The target, a DUF1871 family protein from Nitrobacteraceae: MPSKLDLIRALLLSDWDPIGVSGCEGAENEYDRYALQVFNMLEDGAGAESIASYLTGVVTDRMSLAGRPEADHRIAARVLMIYQS

The starting binder, a nanobody: DVQLVESGGGLVQAGGSLRLSCAASGFTDDDRFSYWGRQAPGKGREWVSGINKDGSHTAYASSVKGRFTISRDNAKNTLYLQMNNLKPEDTALYYCAKIPGGGGLTAYWGQGTQVTVSS

Predicted complex (target, then binder):
Amino acid sequence: MPSKLDLIRALLLSDWDPIGVSGCEGAENEYDRYALQVFNMLEDGAGAESIASYLTGVVTDRMSLAGRPEADHRIAARVLMIYQS
Amino acid sequence: DVQLVESGGGLVQAGGSLRLSCAASGFTDDDRFSYWGRQAPGKGREWVSGINKDGSHTAYASSVKGRFTISRDNAKNTLYLQMNNLKPEDTALYYCAKIPGGGGLTAYWGQGTQVTVSS
């Protein structure tokens, strides 16, 4: 059975994917650090709002792209469902 | 030293075509992913299209899919964006970016090349 961290990693790659690396050989781990940070935030009791804000900050601050806060809130809600399952 | 220089922009009528180039220098052979972004006046920079090192994977924003084609020539260390059936909403400053190998998501961006599409 995949771990909750593995499921979060897969979700970020398949559905969050702000720079289109899903399916790209050699870049499958591109979001691994973000998945780990999200998992650690959940372990510390973070809610969906905090997770969404973190994901948007990655897009704006590390990728230098316009943020997608509504999309990131939807991703964060799904991440929380995985963690709570 | 890492440098990216975009070129090939200009003024074109709607329905027309342009081919953008991005010449890269100072990168190792380890770059994993390259992409184009664009920034329209008064808006944030949006992702347009990406390509992996050997060109076997490409991806496109829904707004450009079917009209734009990303490619690369590794012998020239150059990234391309073929833009067909251009629309006024494609008007923007177009940038290329590269993710270097060896860790970290720190994208390098060039200064951009202006594309202006008149109706």

The site comprises the target's loop from Pro18 to Cys24, helical residues Glu30, Arg33, Tyr34, Arg62 and Met63, and a second loop from Ser64 to Ala66. Numbering is sequential along each chain and follows no antibody scheme. Every structure and binding outcome here is computed, and none is measured. Each variant is compared with the parent sequence, the best design so far, which is replaced only where stated.

## Variant 1

Arg32 to Lys alters a binder CDR1 residue that hydrogen-bonds to target Asn29 and forms a salt bridge with Glu30. Predicted binding parallels that of the parent sequence. Lysine keeps only the salt bridge, suggesting that the hydrogen bond is dispensable.

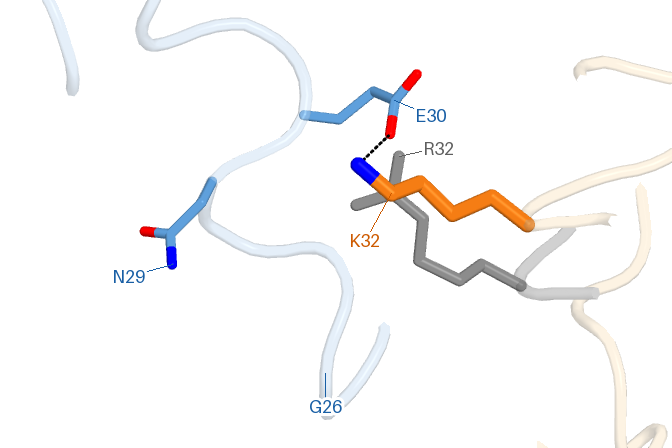
Arg32 (old, gray) to Lys (new, orange), beside target Gly26, Asn29 and Glu30 (blue). Throughout, dashed lines are the polar contacts of just the one model drawn; the discussion ignores those that don't recur across predictions.

## Variant 2

His57 to Tyr in CDR2 accompanies Gly102 to Tyr, Leu105 to Ala and Thr106 to Ser in CDR3. His57 hydrogen-bonds to the target's Gly20 backbone and rests against Cys24. Of the others, only Leu105 grazes the target.

The binder is predicted to bind more tightly, and this becomes the parent sequence. Tyr57 keeps histidine's contacts and adds target Gly23, while Tyr102 lies against target Asn29. Broader aromatic packing may help, although no mutation is isolated.

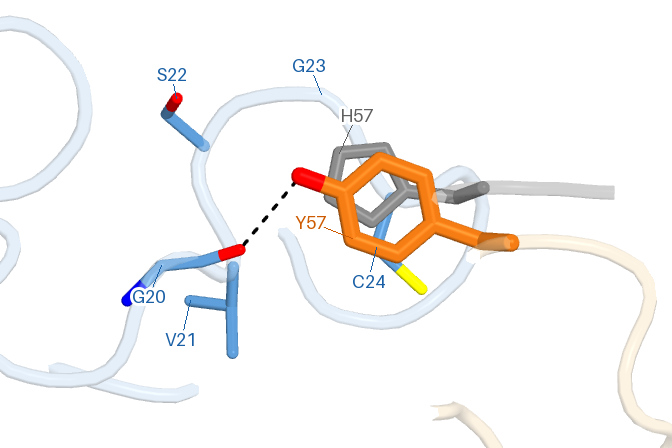
His57 to Tyr, beside target Gly20 through Cys24.

## Variant 3

The mutations are Arg32 to Asn, Ile99 to Pro and Tyr102 to Val. Arg32 now hydrogen-bonds to target Gly26 and Asn29, Ile99 contacts target Ile19, and Tyr102 contacts Asn29.

Modelled association is on par with the parent sequence. The Asn29 contacts disappear, but Pro99 reaches target Glu30 and its neighbors engage target Arg33 and Arg62, perhaps compensating.

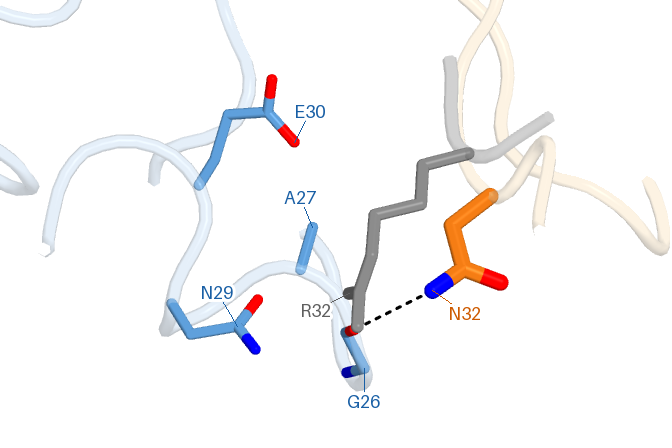
Arg32 to Asn, beside target Gly26, Asn29 and Glu30.

## Variant 4

Phe33 to Ala, Asn52 to Met, Tyr57 to Phe and Ser106 to Met come together. Phe33 covers target Ile19 and Val21, Asn52 and Tyr57 meet the same loop around Cys24, and Ser106 skims target Arg62.

These mutations greatly reduce predicted binding, and no reliable binding arrangement emerges. Removing the Phe33 ring from a hydrophobic patch is a plausible but unproven cause.

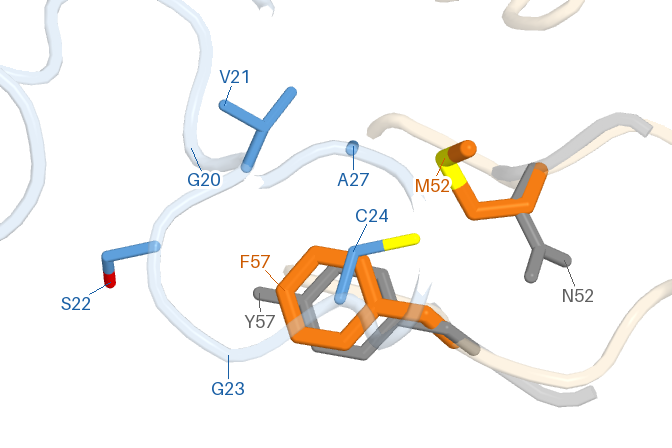
Tyr57 to Phe and Asn52 to Met, overlaid on the parent pose beside target Gly20 through Cys24.

## Variant 5

Pro100 to Arg changes a CDR3 residue with no lasting target contact. The variant outperforms the parent sequence in predicted binding and replaces it. Arg100 has no stable partner either, and some contacts elsewhere disappear, so the contacts do not explain the gain.

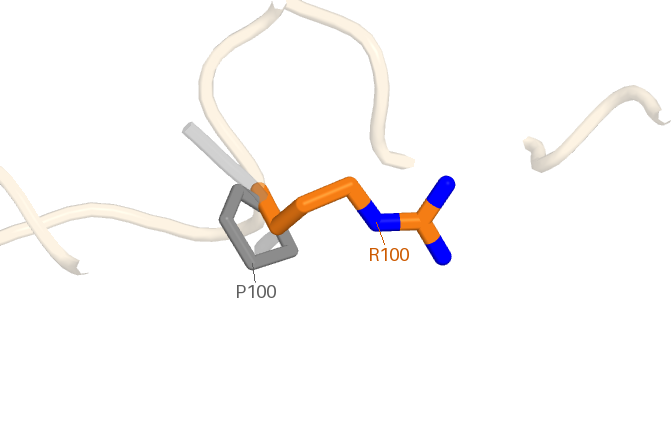
Pro100 to Arg, with no target residue close enough to show.

## Variant 6

Tyr35 to Arg and Ile99 to Val alter two residues lying against target Ile19, while Gly104 to Asn alters one whose backbone hydrogen-bonds to target Glu30.

The binder is predicted to bind far more loosely. It docks differently, with Arg35 and Asn104 bonding to the target backbone at Gly20 and Ser22, respectively. A charge beside hydrophobic Ile19 may disfavor the original arrangement.

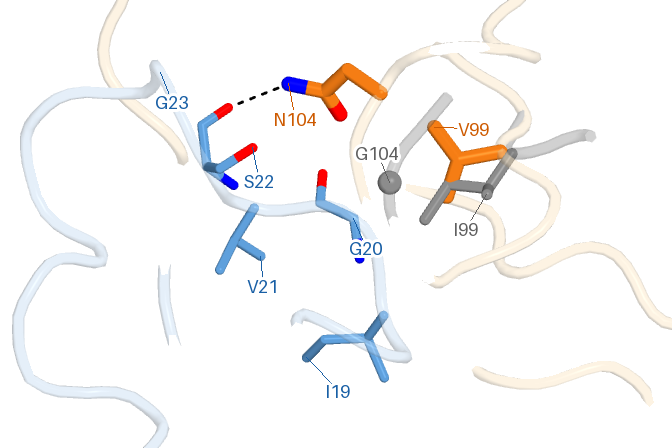
Gly104 to Asn and Ile99 to Val, with the binders superimposed beside target Ile19 through Gly23.

## Variant 7

This variant combines Tyr35 to Phe, Tyr57 to Asn, Tyr102 to Ile and Gly103 to Leu. The tyrosines contact target Ile19, the Gly20 loop and Asn29, respectively, and the Gly103 backbone bonds to target Glu30 and Tyr34.

Computed association is comparable to that of the parent sequence. Phe35 still covers Ile19, while positions 102 and 103 largely disengage. New hydrogen bonds, including one from Asn57 to the target's Glu25 backbone, may offset the losses.

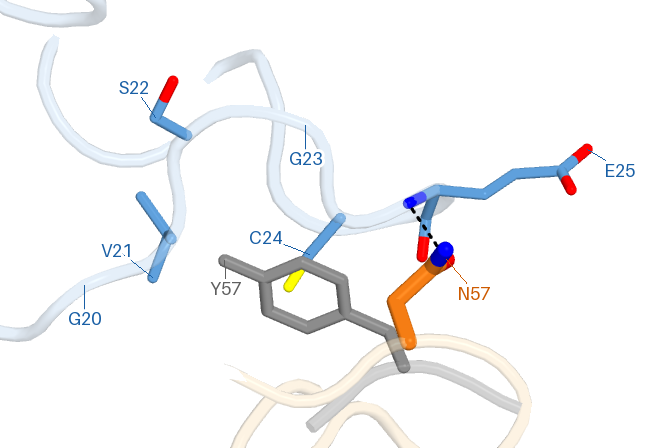
Tyr57 to Asn, beside target Gly20 through Glu25.

## Variant 8

Arg32 to Val joins Asn52 to Ile and Ala105 to Gln. Arg32 bonds to target Gly26, Asn29 and Glu30, Asn52 touches target Cys24, and Ala105 brushes target Tyr34 and Arg62.

The combination sharply reduces predicted binding, and the binder cannot be placed with confidence. Valine cannot make arginine's polar contacts and glutamine may crowd the helices, but these effects are not separated.

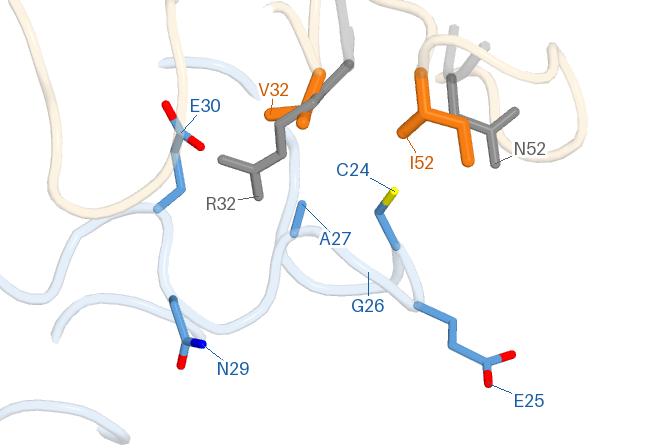
Arg32 to Val and Asn52 to Ile, beside target Cys24, Gly26, Asn29 and Glu30.

## Variant 9

Asn52 to Gly, Gly104 to Lys and Ser106 to Leu change residues that respectively touch target Cys24, bond to Glu30 and graze Arg62. Predicted binding is similar to that of the parent sequence. All three replacements make only glancing contact, suggesting some tolerance at these positions.

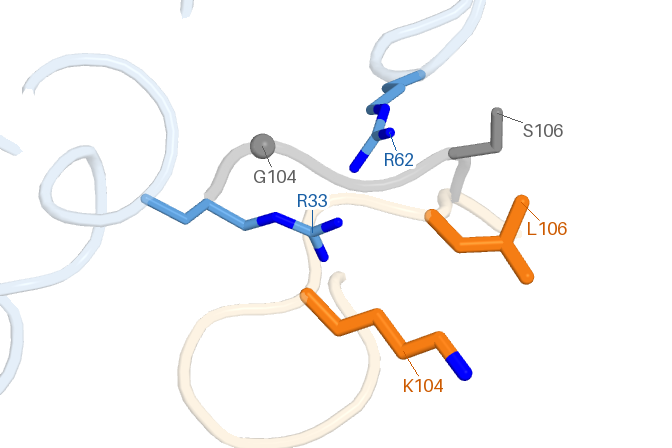
Gly104 to Lys and Ser106 to Leu, with the binders superimposed beside target Arg33 and Arg62.

## Variant 10

Tyr57 to Met replaces a side chain that hydrogen-bonds to the target's Gly20 backbone and lies across Gly23 and Cys24. The binder is expected to bind far more loosely. Methionine retains only the Cys24 contact. It probably suffers from offering neither a flat ring nor a substitute hydrogen bond like that of Asn57.

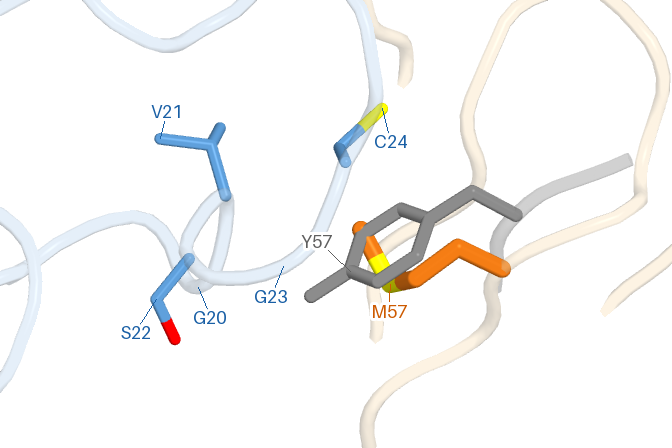
Tyr57 to Met, beside target Gly20 through Cys24.

## Variant 11

Arg32 to Asn, Tyr57 to Phe and Ile99 to Leu change partners of target Glu30, Gly20 and Ile19, respectively. Modelled association is disfavored relative to the parent sequence. Phe57 still covers the loop, but Asn32 and Leu99 scarcely reach the target. Losing a salt bridge, hydrogen bonds and Ile19 packing together may account for the decline.

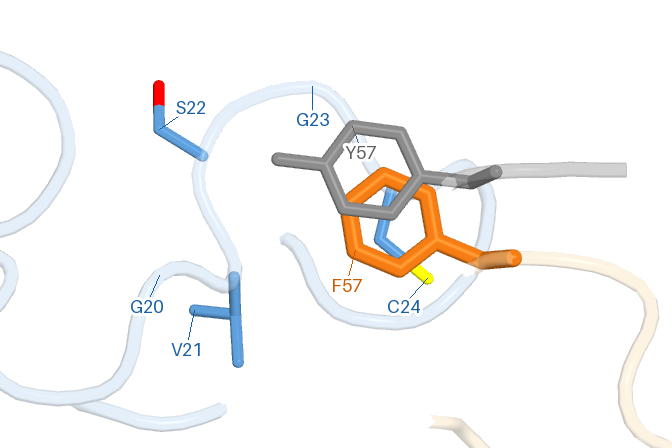
Tyr57 to Phe, beside target Gly20 through Cys24.

## Variant 12

Tyr57 to Phe, now alone, removes the hydroxyl that bonds to target Gly20. The mutation leaves predicted binding essentially unaltered. Phe57 lies across target Val21, Gly23 and Cys24, so the ring appears sufficient. The previous decline therefore probably involves the accompanying mutations.

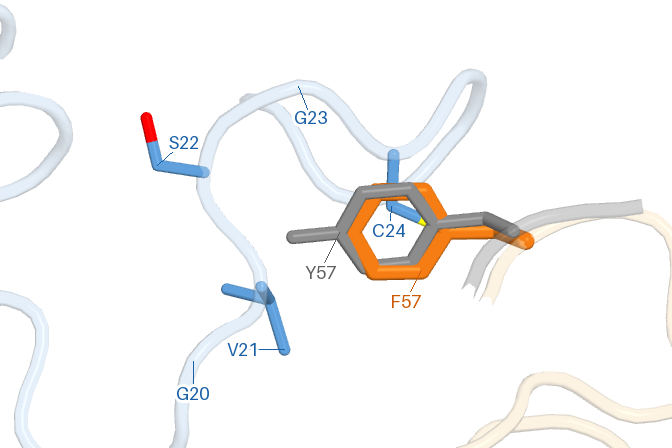
Tyr57 to Phe alone, beside target Gly20 through Cys24.

## Variant 13

Tyr57 to Trp enlarges the side chain contacting target Gly20, Gly23 and Cys24. The variant underperforms the parent sequence in predicted binding. Trp57 meets target Gly20, Val21 and Cys24 but loses both the hydrogen bond and the Gly23 packing, suggesting that its double ring fits this loop less well.

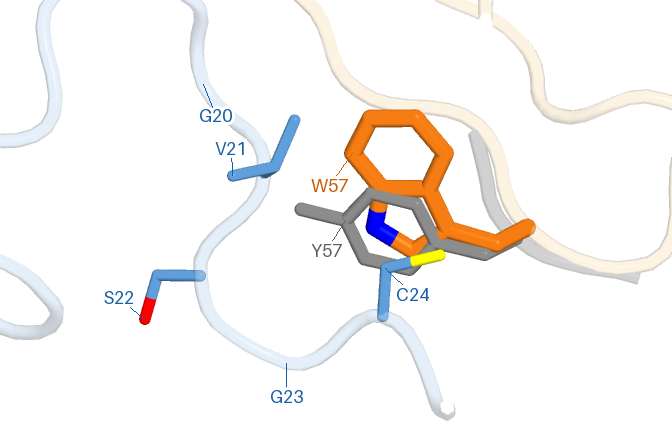
Tyr57 to Trp, beside target Gly20 through Cys24.

## Variant 14

The mutations are Ala59 to His, Ile99 to Phe, Gly104 to Ile and Ala105 to Trp. Both alanines skim the target, Ile99 contacts target Ile19, and Gly104 bonds to target Glu30.

The binder is predicted to bind more loosely. His59 meets target Gly20, and Trp105 engages target Tyr34 and Arg62, but hydrogen bonds from binder position 104 and Trp47 disappear. The added bulk may disturb more than it contributes.

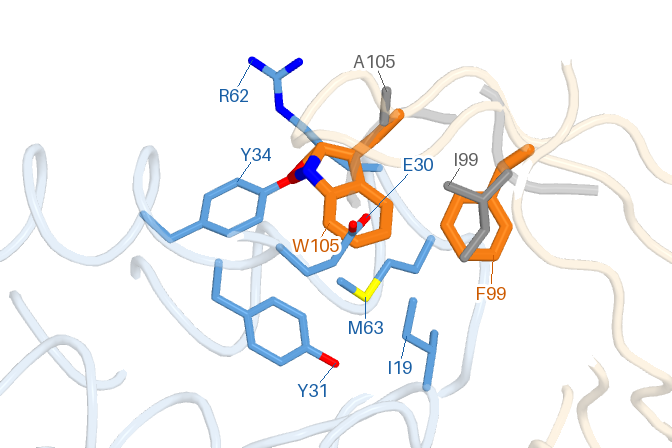
Ala105 to Trp and Ile99 to Phe, beside target Ile19, Glu30, Tyr34 and Arg62.

## Variant 15

Arg32 to Lys accompanies Ile99 to Val and Ala105 to Gly. Arg32 bonds to target Gly26, Asn29 and Glu30, Ile99 contacts target Ile19, and Ala105 brushes target Tyr34 and Arg62.

Computed association is strongly favored, and this variant becomes the parent sequence. Lys32 keeps the Glu30 salt bridge, Val99 makes only light contact, and the Gly105 backbone gains a hydrogen bond to Glu30. Smaller side chains may let CDR3 settle against that carboxylate. Lys32 alone is neutral in the starting binder, and the other two mutations are not isolated.

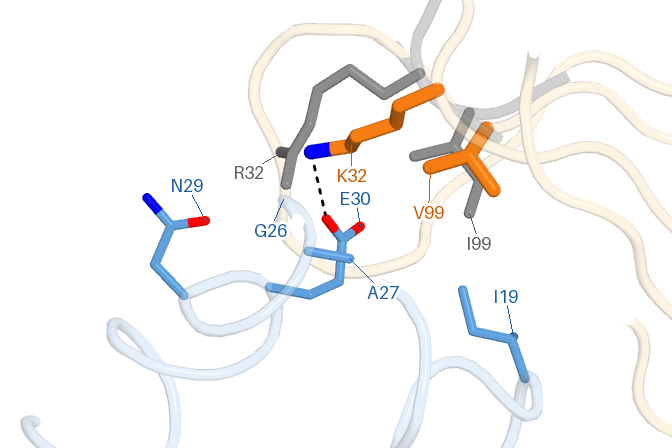
Arg32 to Lys and Ile99 to Val, beside target Ile19, Gly26, Asn29 and Glu30.

## Variant 16

Tyr57 to Phe joins Tyr102 to Arg and Gly103 to Leu. Tyr57 now bonds to the target backbone at both Gly20 and Gly23, the Tyr102 backbone bonds to target Arg33, and Gly103 grazes target Glu30 and Arg33.

These mutations greatly reduce predicted binding. Phe57 keeps its packing without the hydrogen bonds, Arg102 disengages, and Leu103 takes over the Arg33 bond. Binder Gly104 also loses a bond to Glu30, so a disturbed CDR3 may compound the loss of the hydroxyl.

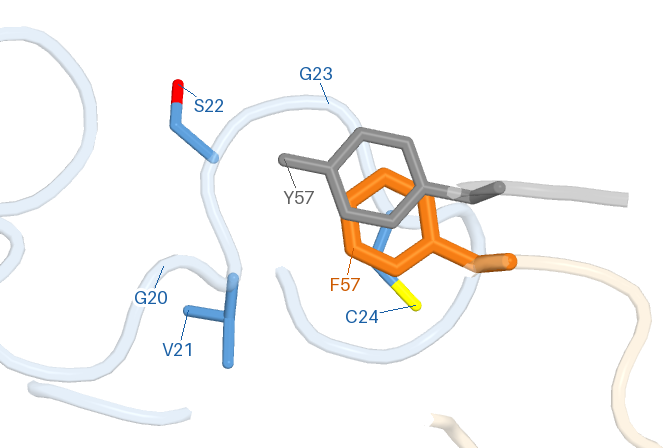
Tyr57 to Phe, beside target Gly20 through Cys24.

## Variant 17

This variant combines Asp31 to Tyr, Asp54 to Gly, Arg100 to Glu and Gly105 to Ser. Of these residues, only Gly105 consistently contacts the target, at Glu30.

Predicted binding falls far below that of the parent sequence. The binder shifts, Ser105 makes no stable contact, and Lys32 loses its salt bridge. Either the charge reversal at position 100 or the added side chain at 105 could contribute.

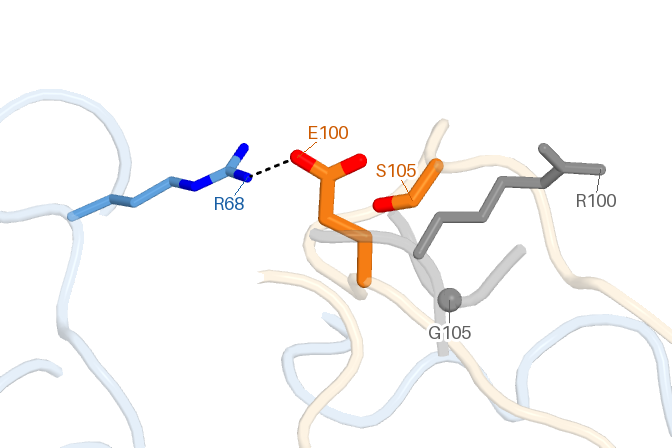
Gly105 to Ser and Arg100 to Glu, with the binders superimposed near target Arg68.

## What the target wants

The best design is variant 15, which inherits the mutations of variants 2 and 5, apart from a further change at position 105, and is predicted to bind far better than the starting binder.

Its sequence: DVQLVESGGGLVQAGGSLRLSCAASGFTDDDKFSYWGRQAPGKGREWVSGINKDGSYTAYASSVKGRFTISRDNAKNTLYLQMNNLKPEDTALYYCAKVRGYGGGSAYWGQGTQVTVSS

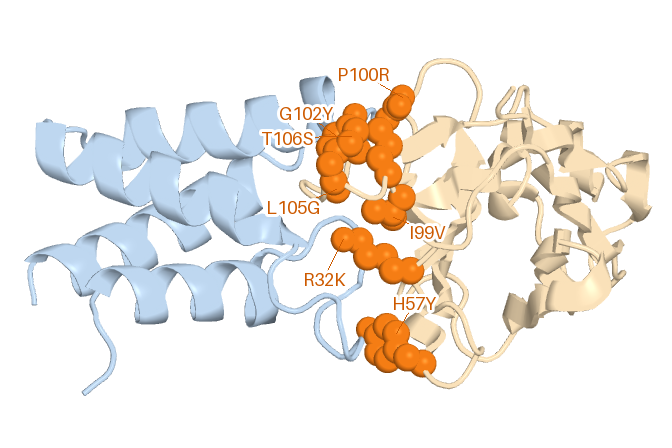
The final complex, with the target pale blue, the binder pale orange and side chains that differ from the start as orange spheres.

Along the target's loop from Ile19 to Cys24, the predictions favor aromatic binder residues: Phe33, Tyr35, Trp47 and Tyr57. The evidence is most direct at position 57, where tyrosine or phenylalanine is preferred to methionine or tryptophan. Binder framework residues Arg45, Trp47 and Trp109 hold the target's Ser64 to Ala66 loop, although no mutation tests them.

Around target Glu30, the favored design supplies a positive charge at binder position 32 and backbone hydrogen bonds from Gly104 and Gly105. Arginine is preferred to proline at position 100 for reasons the contacts do not reveal. With less certainty, because these mutations come in groups, the predictions argue against removing the Phe33 ring, placing a charge at position 35 or valine at 32, and enlarging residue 105.